# Nanobody design against a gammaproteobacterial cupin

The target is a cupin from Gammaproteobacteria, with the sequence: MSIFHPERLPDLELVGYLHRWCVIPRSRGKNQYLHHILSGDEPVFHDHPWDFRSLILSGGYTEMTPEGPVERNPGDVYDKTATDLHYIATVKPDTWTMIFTGPTIRDWGFQIDGQWIAHEAYENRPLTAITRNGYDHDSM

The starting nanobody, numbered sequentially along its chain, is: QVQLQESGGGLVQAGGSLRLSCVASGRSIFLNRMVWFRQAPGKERKFVAAIGIKLKEYAESVKGRFTISRDNAKNTVHLQMNSLKPEDTAVYYCHSFLSGGTEQYWGKGTQVTVSS

Co-folded model of the target and the binder:
Amino acid sequence: MSIFHPERLPDLELVGYLHRWCVIPRSRGKNQYLHHILSGDEPVFHDHPWDFRSLILSGGYTEMTPEGPVERNPGDVYDKTATDLHYIATVKPDTWTMIFTGPTIRDWGFQIDGQWIAHEAYENRPLTAITRNGYDHDSM
Amino acid sequence: QVQLQESGGGLVQAGGSLRLSCVASGRSIFLNRMVWFRQAPGKERKFVAAIGIKLKEYAESVKGRFTISRDNAKNTVHLQMNSLKPEDTAVYYCHSFLSGGTEQYWGKGTQVTVSS
């Protein structure tokens, strides 16, 4: 059983990945999100349309950053600016976070092969954009 | 905006095979997590299979029988369904969301009917 049991259904449900509750009405201004994180991101750095503060309530995860992995544990609080790149890799069972966002100030996107690409403009990219050691194992 | 269109459903005898396709239009799905769900009459929608950039996941009930794949050049995801059983009868839905984002898209579904 999860340590958190919200009384209402999530406002956003991405099955197997992320459930979100908007603690206050969602807007382009400041927001407060309760997240149940079920699995990590695809292993591609991305940024956000707003600055944010994350509070890890339970579980935890490995955050990948351009400077390396960071372990995020219950009780941790960290801040990111909108342009900070990351992705969430390993997610522990029963991972819950609170996210406090600033206003929407930009579009967001992915960093691929040293180039920032807006999330709306992701055309097919060469397979050679695969990360360090590339795609060097045979199909599994 | 991403629009998803499923195809390849139909009537097949038990033990047979079908190949479903989900073609996306509007934008590339290269970075999207693509998911197949199915919904039998009177039942809740259930997970079938998912594919990210590379990793695949399957519901236990379909492991070894179904194979999910993607063709990024054609902006298409496939579900190869072998050894079909009457309990696989359902409407199959394609679902897409971008990793790191919150926008999600659903197709209208394609009917699969497996007769005994």

All structures and binding outcomes here are computational predictions, and none comes from an assay.

## The binder loops near target E42 and Y17

Step 1 makes three swaps in the starting design: S to I at position 28 in CDR1, K to N at position 54 in CDR2 and S to R at position 99 in CDR3. Predicted binding is greatly reduced. Binder S28 originally rests against target Y122 and E123, binder S99 hydrogen bonds to the backbone of target E42, and binder K54 has no consistent partner. The variant cannot be placed reliably, and no single swap can be blamed.

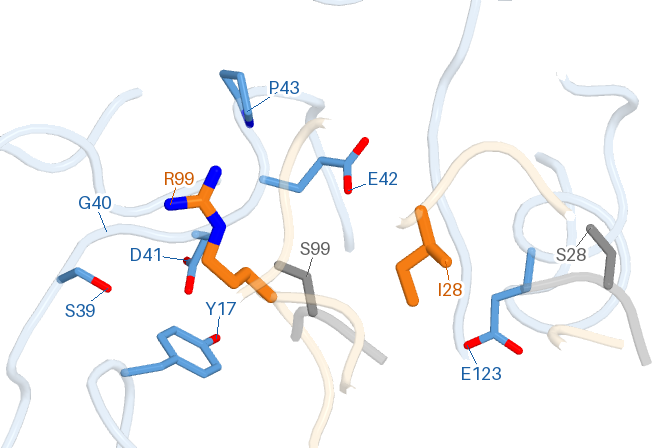
S to R at 99 and S to I at 28 near target Y17, E42 and E123, with old side chains gray, new ones orange and target residues blue. Only one of the repeated predictions is pictured each time, with dashes for its possible hydrogen bonds; some don't hold up in repeat predictions, and the text doesn't count them.

Step 2 swaps S to T at position 99 alone, and the modelled interaction gets much stronger. Threonine keeps the hydrogen bond to the target's E42 backbone and adds contact with target Y17 and D41. Its extra methyl group probably fills space while preserving the hydroxyl. The pose also shifts, bringing binder F30 against target I130 and Y135, and binder I53 against target Y135. This design becomes the template, the running best on which further swaps are made.

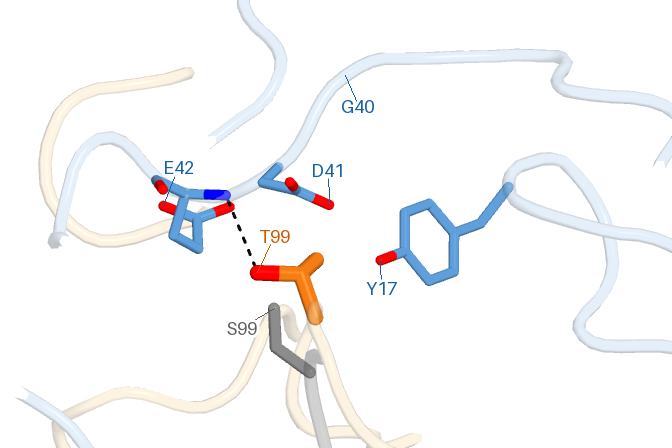
S to T at 99, with target Y17, G40, D41 and E42.

Step 3, G to K at position 100 in CDR3, is predicted to be severely damaging. The template's glycine hydrogen bonds through its backbone to target Y17. A long, charged side chain may be hard to house here, though the variant has no dependable pose to confirm that.

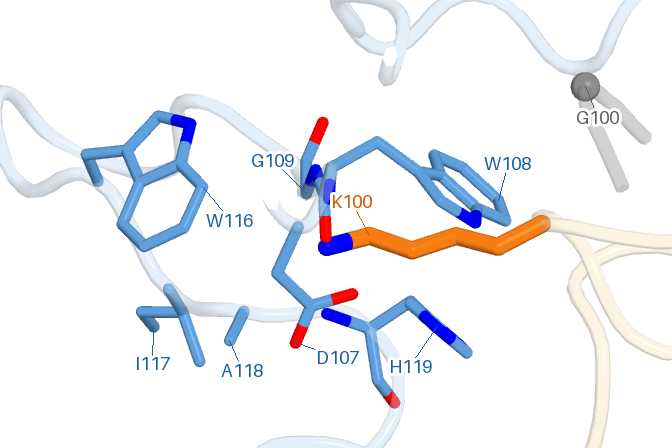
G to K at 100, overlaid on the earlier pose, with target D107, W108 and H119.

## CDR1 and the surface around target Y122

Step 4 pairs G to D at position 26 with S to A at position 28, and the modelled interface deteriorates sharply. In the template, binder G26 grazes target E123 and binder S28 lies against target I130. An aspartate near that glutamate could be repelled, but the new placement is uncertain and the swaps are not separated.

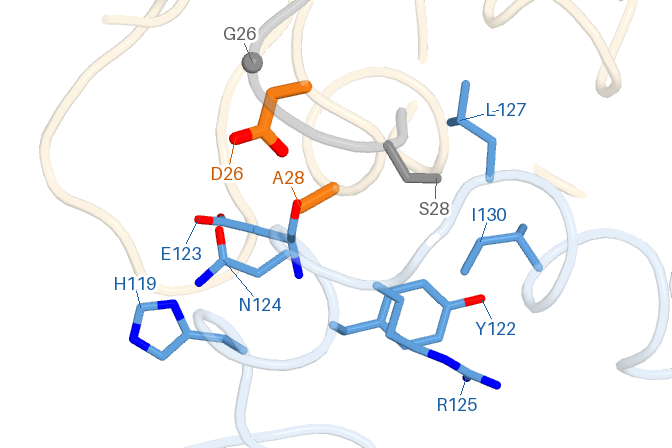
G to D at 26 and S to A at 28, overlaid on the earlier pose, with target Y122, E123 and I130.

With L to Y at position 31 in step 5, predicted binding is reduced. The leucine sits against target F110 and Y122, whereas tyrosine leaves F110, keeps Y122 and reaches V44 and I112. The pose moves, and although CDR3 gains backbone hydrogen bonds to target D138 and M140, binder F30 loses target Y122, I130 and Y135. The larger ring seems to fit this hydrophobic patch only at a cost to its neighbor.

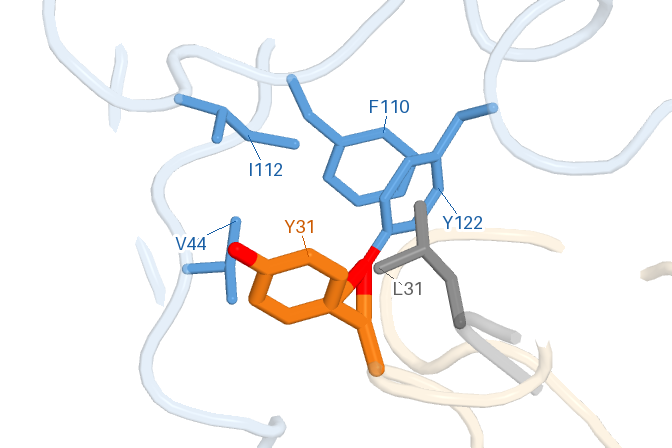
L to Y at 31, with target V44, F110, I112 and Y122.

Step 6 combines R to Y at position 27, F to I at position 30 and, in CDR3, L to R at position 98. The modelled interaction gets far weaker, and no reliable arrangement emerges. The swaps remove binder R27's salt bridge with target E123, shrink the side chain that meets target Y122, I130 and Y135, and put a charge where binder L98 touches target F110 and E123. Any of these could contribute.

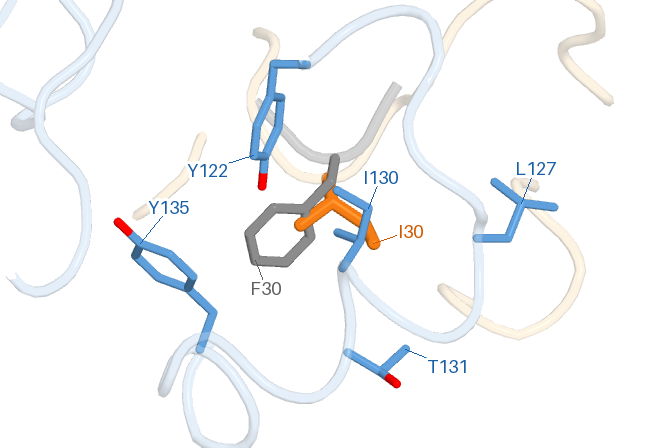
F to I at 30, overlaid on the earlier pose, with target Y122, I130 and Y135.

## CDR2 and the tip of CDR3

Step 7 swaps N to H at position 32 in CDR1 and I to M at position 53 in CDR2, and the modelled interface improves. Neither residue at 32 has a lasting target contact. Methionine at 53 keeps the backbone hydrogen bond to target E42 and trades target Y135 for P43 and V44, while binder F30 lets go of target Y122 and Y135. The flexible methionine may follow the target loop more closely, but the gain belongs to the pair. Both swaps enter the template.

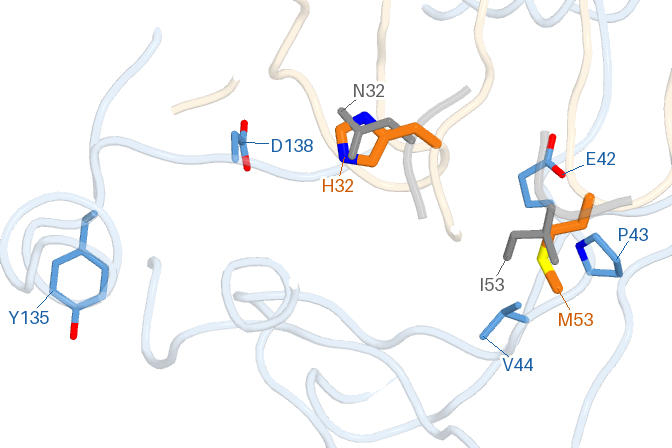
I to M at 53 and N to H at 32, with target E42, P43 and V44.

In step 8, G to S at position 101 in CDR3 is predicted to be damaging. The glycine lightly brushes target L14, W108, D138, S139 and M140, and serine settles against W108. Binder H32 gains a hydrogen bond to target Y122, which binder L98 now touches too. These added contacts do not explain the decline.

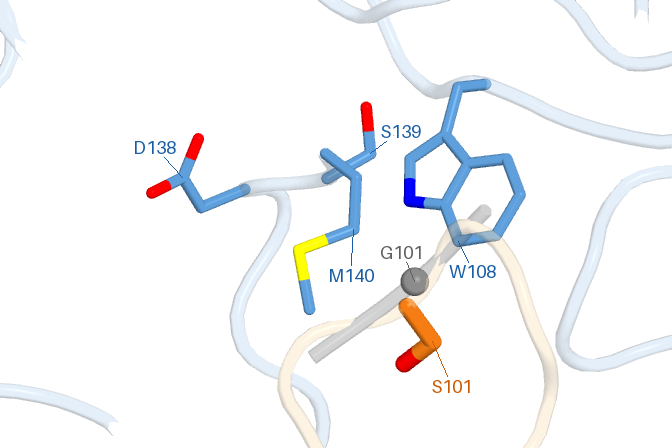
G to S at 101, with target W108, D138, S139 and M140.

Step 9 tries G to P at position 100, and predicted binding is heavily reduced. The glycine's backbone hydrogen bonds to target Y17 and M140 disappear, leaving proline only skimming Y17. The pose shifts and binder T99 loses target D41. Proline has no amide hydrogen and restricts the backbone, which apparently does not suit the loop as it stands in this template.

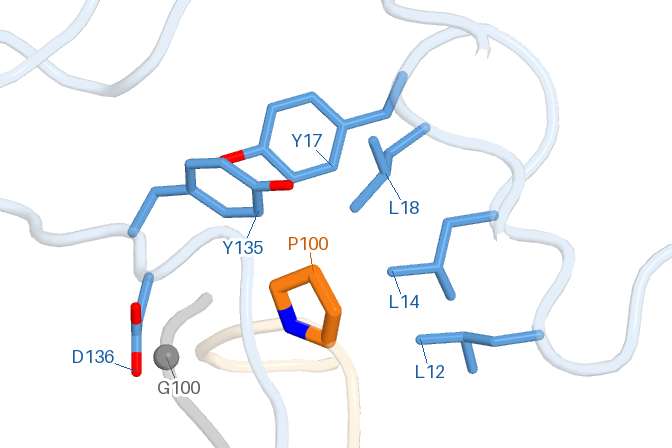
G to P at 100, with the old binder overlaid on the new pose, and target L14, Y17 and L18.

Step 10 brings together L to P at position 31, T to R at position 99 and T to A at position 102 in CDR3. The set is predicted to be highly damaging. In the template, binder L31 covers target V44, F110, I112 and Y122, binder T99 meets target Y17, D41 and E42, and binder T102 meets target L12, D138 and S139. The variant's pose is unresolved. As in step 1, arginine at 99 may be too bulky despite its acidic neighbors, but it is never tested alone.

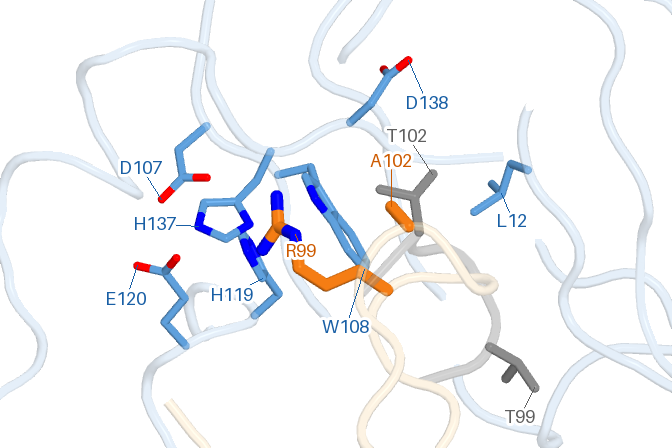
T to R at 99 and T to A at 102, overlaid on the earlier pose, with target L12, W108 and D138.

After G to R at position 52 in CDR2, in step 11, the modelled interaction gets much weaker. The glycine makes only glancing contact with target E42. Arginine could in principle pair with that acid, yet the model finds no trustworthy placement, which suggests a lack of room or a need for glycine's flexibility.

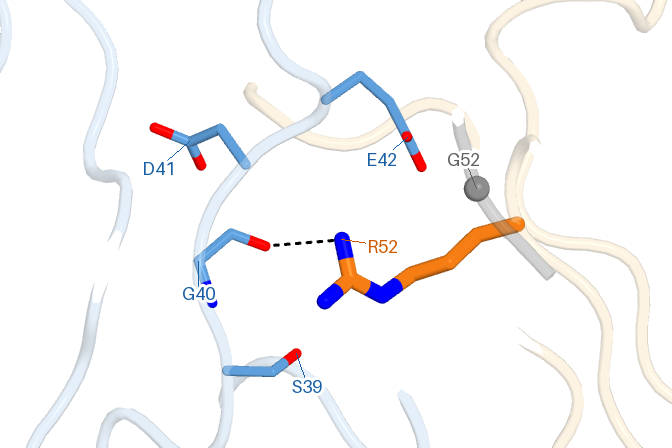
G to R at 52, with target S39, G40, D41 and E42.

Step 12 swaps G to Y at position 101, and the modelled interface deteriorates badly. Tyrosine lies against target W108 and H119, in place of glycine's light contacts around W108 and S139. The new aromatic contact evidently does not pay for putting a bulky residue in this part of the loop.

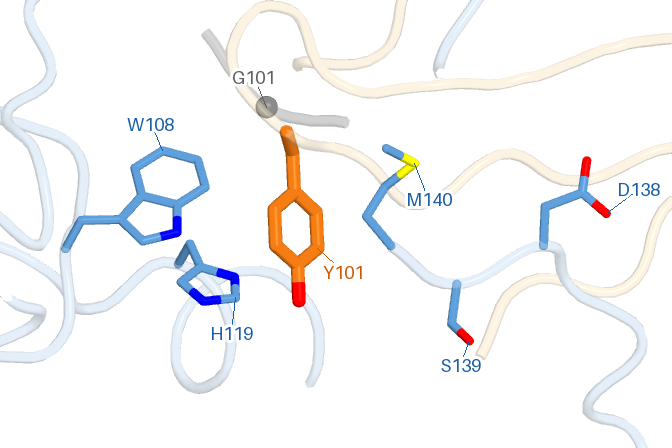
G to Y at 101, with target W108, H119 and S139.

## The target's E42 loop and the edge around E123

Step 13 makes the swaps M to I at position 53, K to G at position 54 and T to S at position 99. Predicted binding is reduced. Isoleucine keeps the backbone hydrogen bond to target E42 and the contact with P43, but loses V44, and glycine gives up the lysine's contact with target P43. Serine retains its hydrogen bond but loses target Y17 and D41. That mirrors step 2 and makes it a likely contributor, even as binder L98 gains target W108.

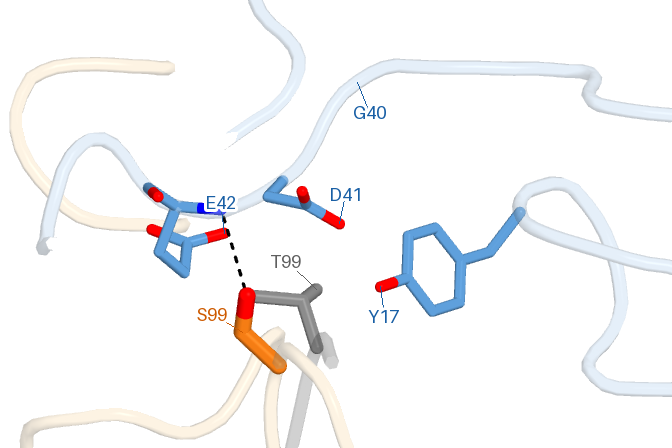
T to S at 99, with target Y17, G40, D41 and E42.

For step 14, with S to N at position 28, M to I at position 53 and T to Q at position 99, the modelled interaction gets far weaker. Asparagine hydrogen bonds to the backbone of target Y122, E123 and R125, a stretch the serine hardly reaches. However, the pose shifts, glutamine loses target D41, and position 53 loses its hydrogen bond to target E42. Binder R33 also loses its hydrogen bonds to target S39 and G40 and its salt bridge with E42. The losses along this loop plausibly outweigh the CDR1 gains.

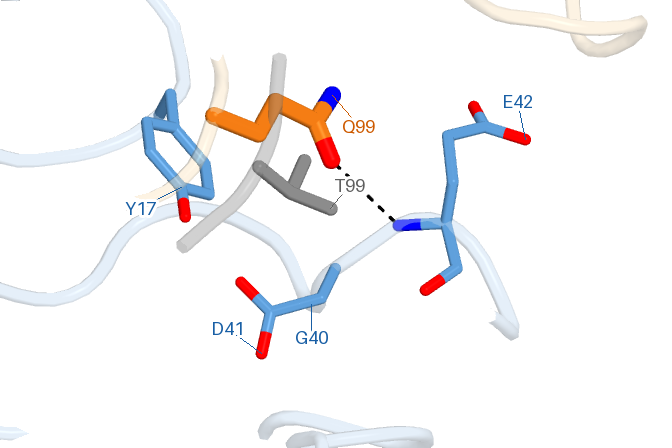
T to Q at 99, with target Y17, G40, D41 and E42.

Step 15 combines S to N at position 28 with G to P at position 100, and is predicted to be damaging. Asparagine again bonds to the backbone of target Y122 and E123. In a shifted pose, proline exchanges glycine's hydrogen bonds for contact with target L14, L18 and R20, while binder T99 loses target Y17, D41 and its bond to E42. Once more, a CDR1 gain accompanies a loss at the E42 loop.

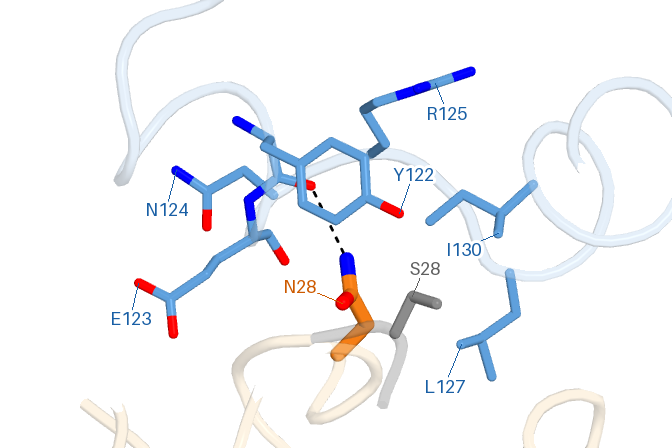
S to N at 28, with target Y122, E123 and I130.

## CDR3 between target Y17 and W108

Step 16 is G to V at position 101, and predicted binding is strongly reduced. Valine rests against target W108, which glycine only brushes, and binder Q104 loses its hydrogen bond to the backbone of target E13. The branched side chain may distort the loop, and it offers no polar group in return.

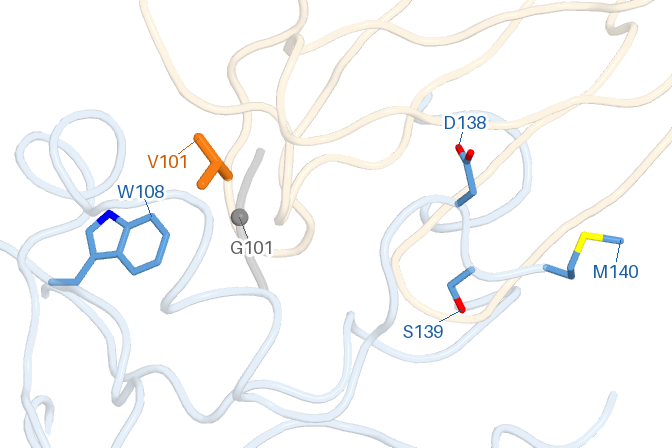
G to V at 101, with target W108, D138, S139 and M140.

In step 17 the swaps are S to M at position 28, L to P at position 31 and T to V at position 99, and the modelled interface deteriorates severely. Methionine gains contact with target E123 and R125, but proline retains only target Y122 from the leucine's hydrophobic patch. Valine, shaped like threonine but without its hydroxyl, keeps target Y17, D41 and E42 as neighbors and loses the hydrogen bond. Either loss could matter.

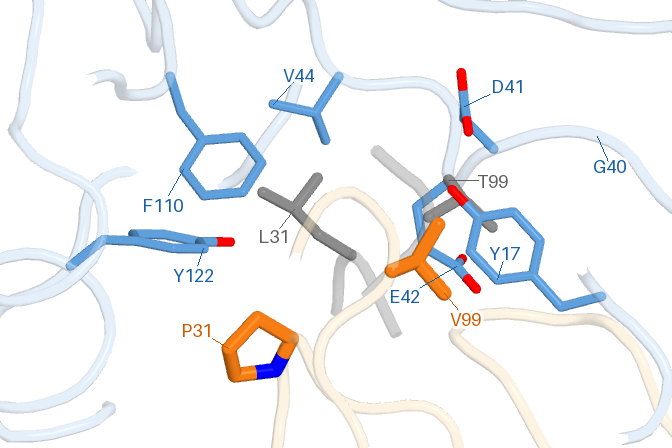
T to V at 99 and L to P at 31, with target Y17, E42, F110 and Y122.

Step 18 joins M to I at position 53, G to P at position 100 and G to S at position 101, and the combination is predicted to be advantageous. The pose shifts. Proline gives up glycine's backbone hydrogen bonds and now nestles against target H46, W108, F110 and M140. Serine touches target W108 and hydrogen bonds to target E123 and the S139 backbone. Isoleucine keeps the backbone bond to target E42, and binder H32 gains a hydrogen bond to the backbone of target Y122.

Each CDR3 swap is unfavorable alone, so together they may shape a turn that neither makes separately, although the swap at 53 could also contribute. All three are carried into the template.

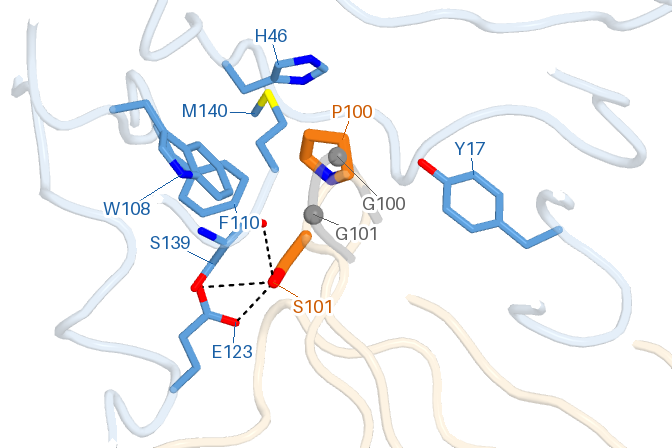
G to P at 100 and G to S at 101, with target H46, W108, F110, E123, S139 and M140.

## What the target wants from a binder

The best design overall comes from step 18 and differs from the start at H32, T99, P100 and S101. Its predicted binding is greatly improved over the start, and its interface is modelled with confidence.

Its sequence is: QVQLQESGGGLVQAGGSLRLSCVASGRSIFLHRMVWFRQAPGKERKFVAAIGIKLKEYAESVKGRFTISRDNAKNTVHLQMNSLKPEDTAVYYCHSFLTPSTEQYWGKGTQVTVSS

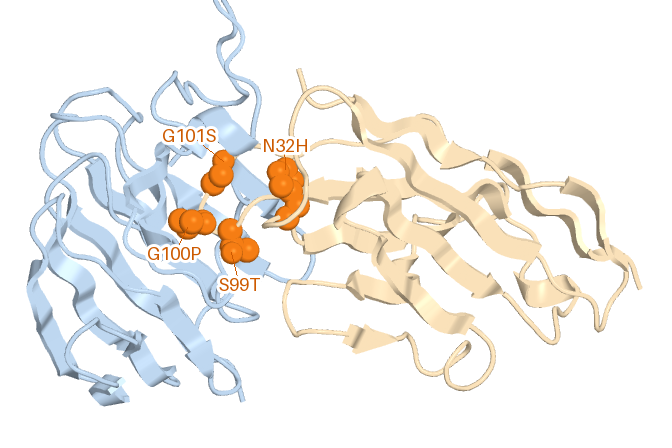
The whole final complex, with the target pale blue, the binder pale orange and side chains that differ from the start as orange spheres.

The predictions favor a well-anchored contact with the target loop from S39 to P43. Threonine at binder position 99 has the clearest support, offering a hydroxyl for the target's E42 backbone and a methyl near target Y17 and D41. Binder R33 supplies a positive charge for target E42, while I or M at 53 bonds to the same residue through its backbone.

The modelled interface also rests on hydrophobic side chains: binder L31 and L98 at target F110 and Y122, and binder F97 at target L14 and Y17. Around them, binder R27 and H32 hydrogen bond to the backbone of the target's E120 to E123 stretch. At the CDR3 tip, the predictions favor proline at 100 with a small polar serine at 101, as a pair and with I53 present.

They disfavor either of those CDR3 swaps alone, as well as lysine at 100, tyrosine or valine at 101, arginine at 52 and tyrosine at 31. Proline at 31 and departures from threonine at 99 are also suspect, though that evidence comes mostly from combined swaps. Extra contacts near target E123 are not expected to help when they come at the expense of the E42 loop.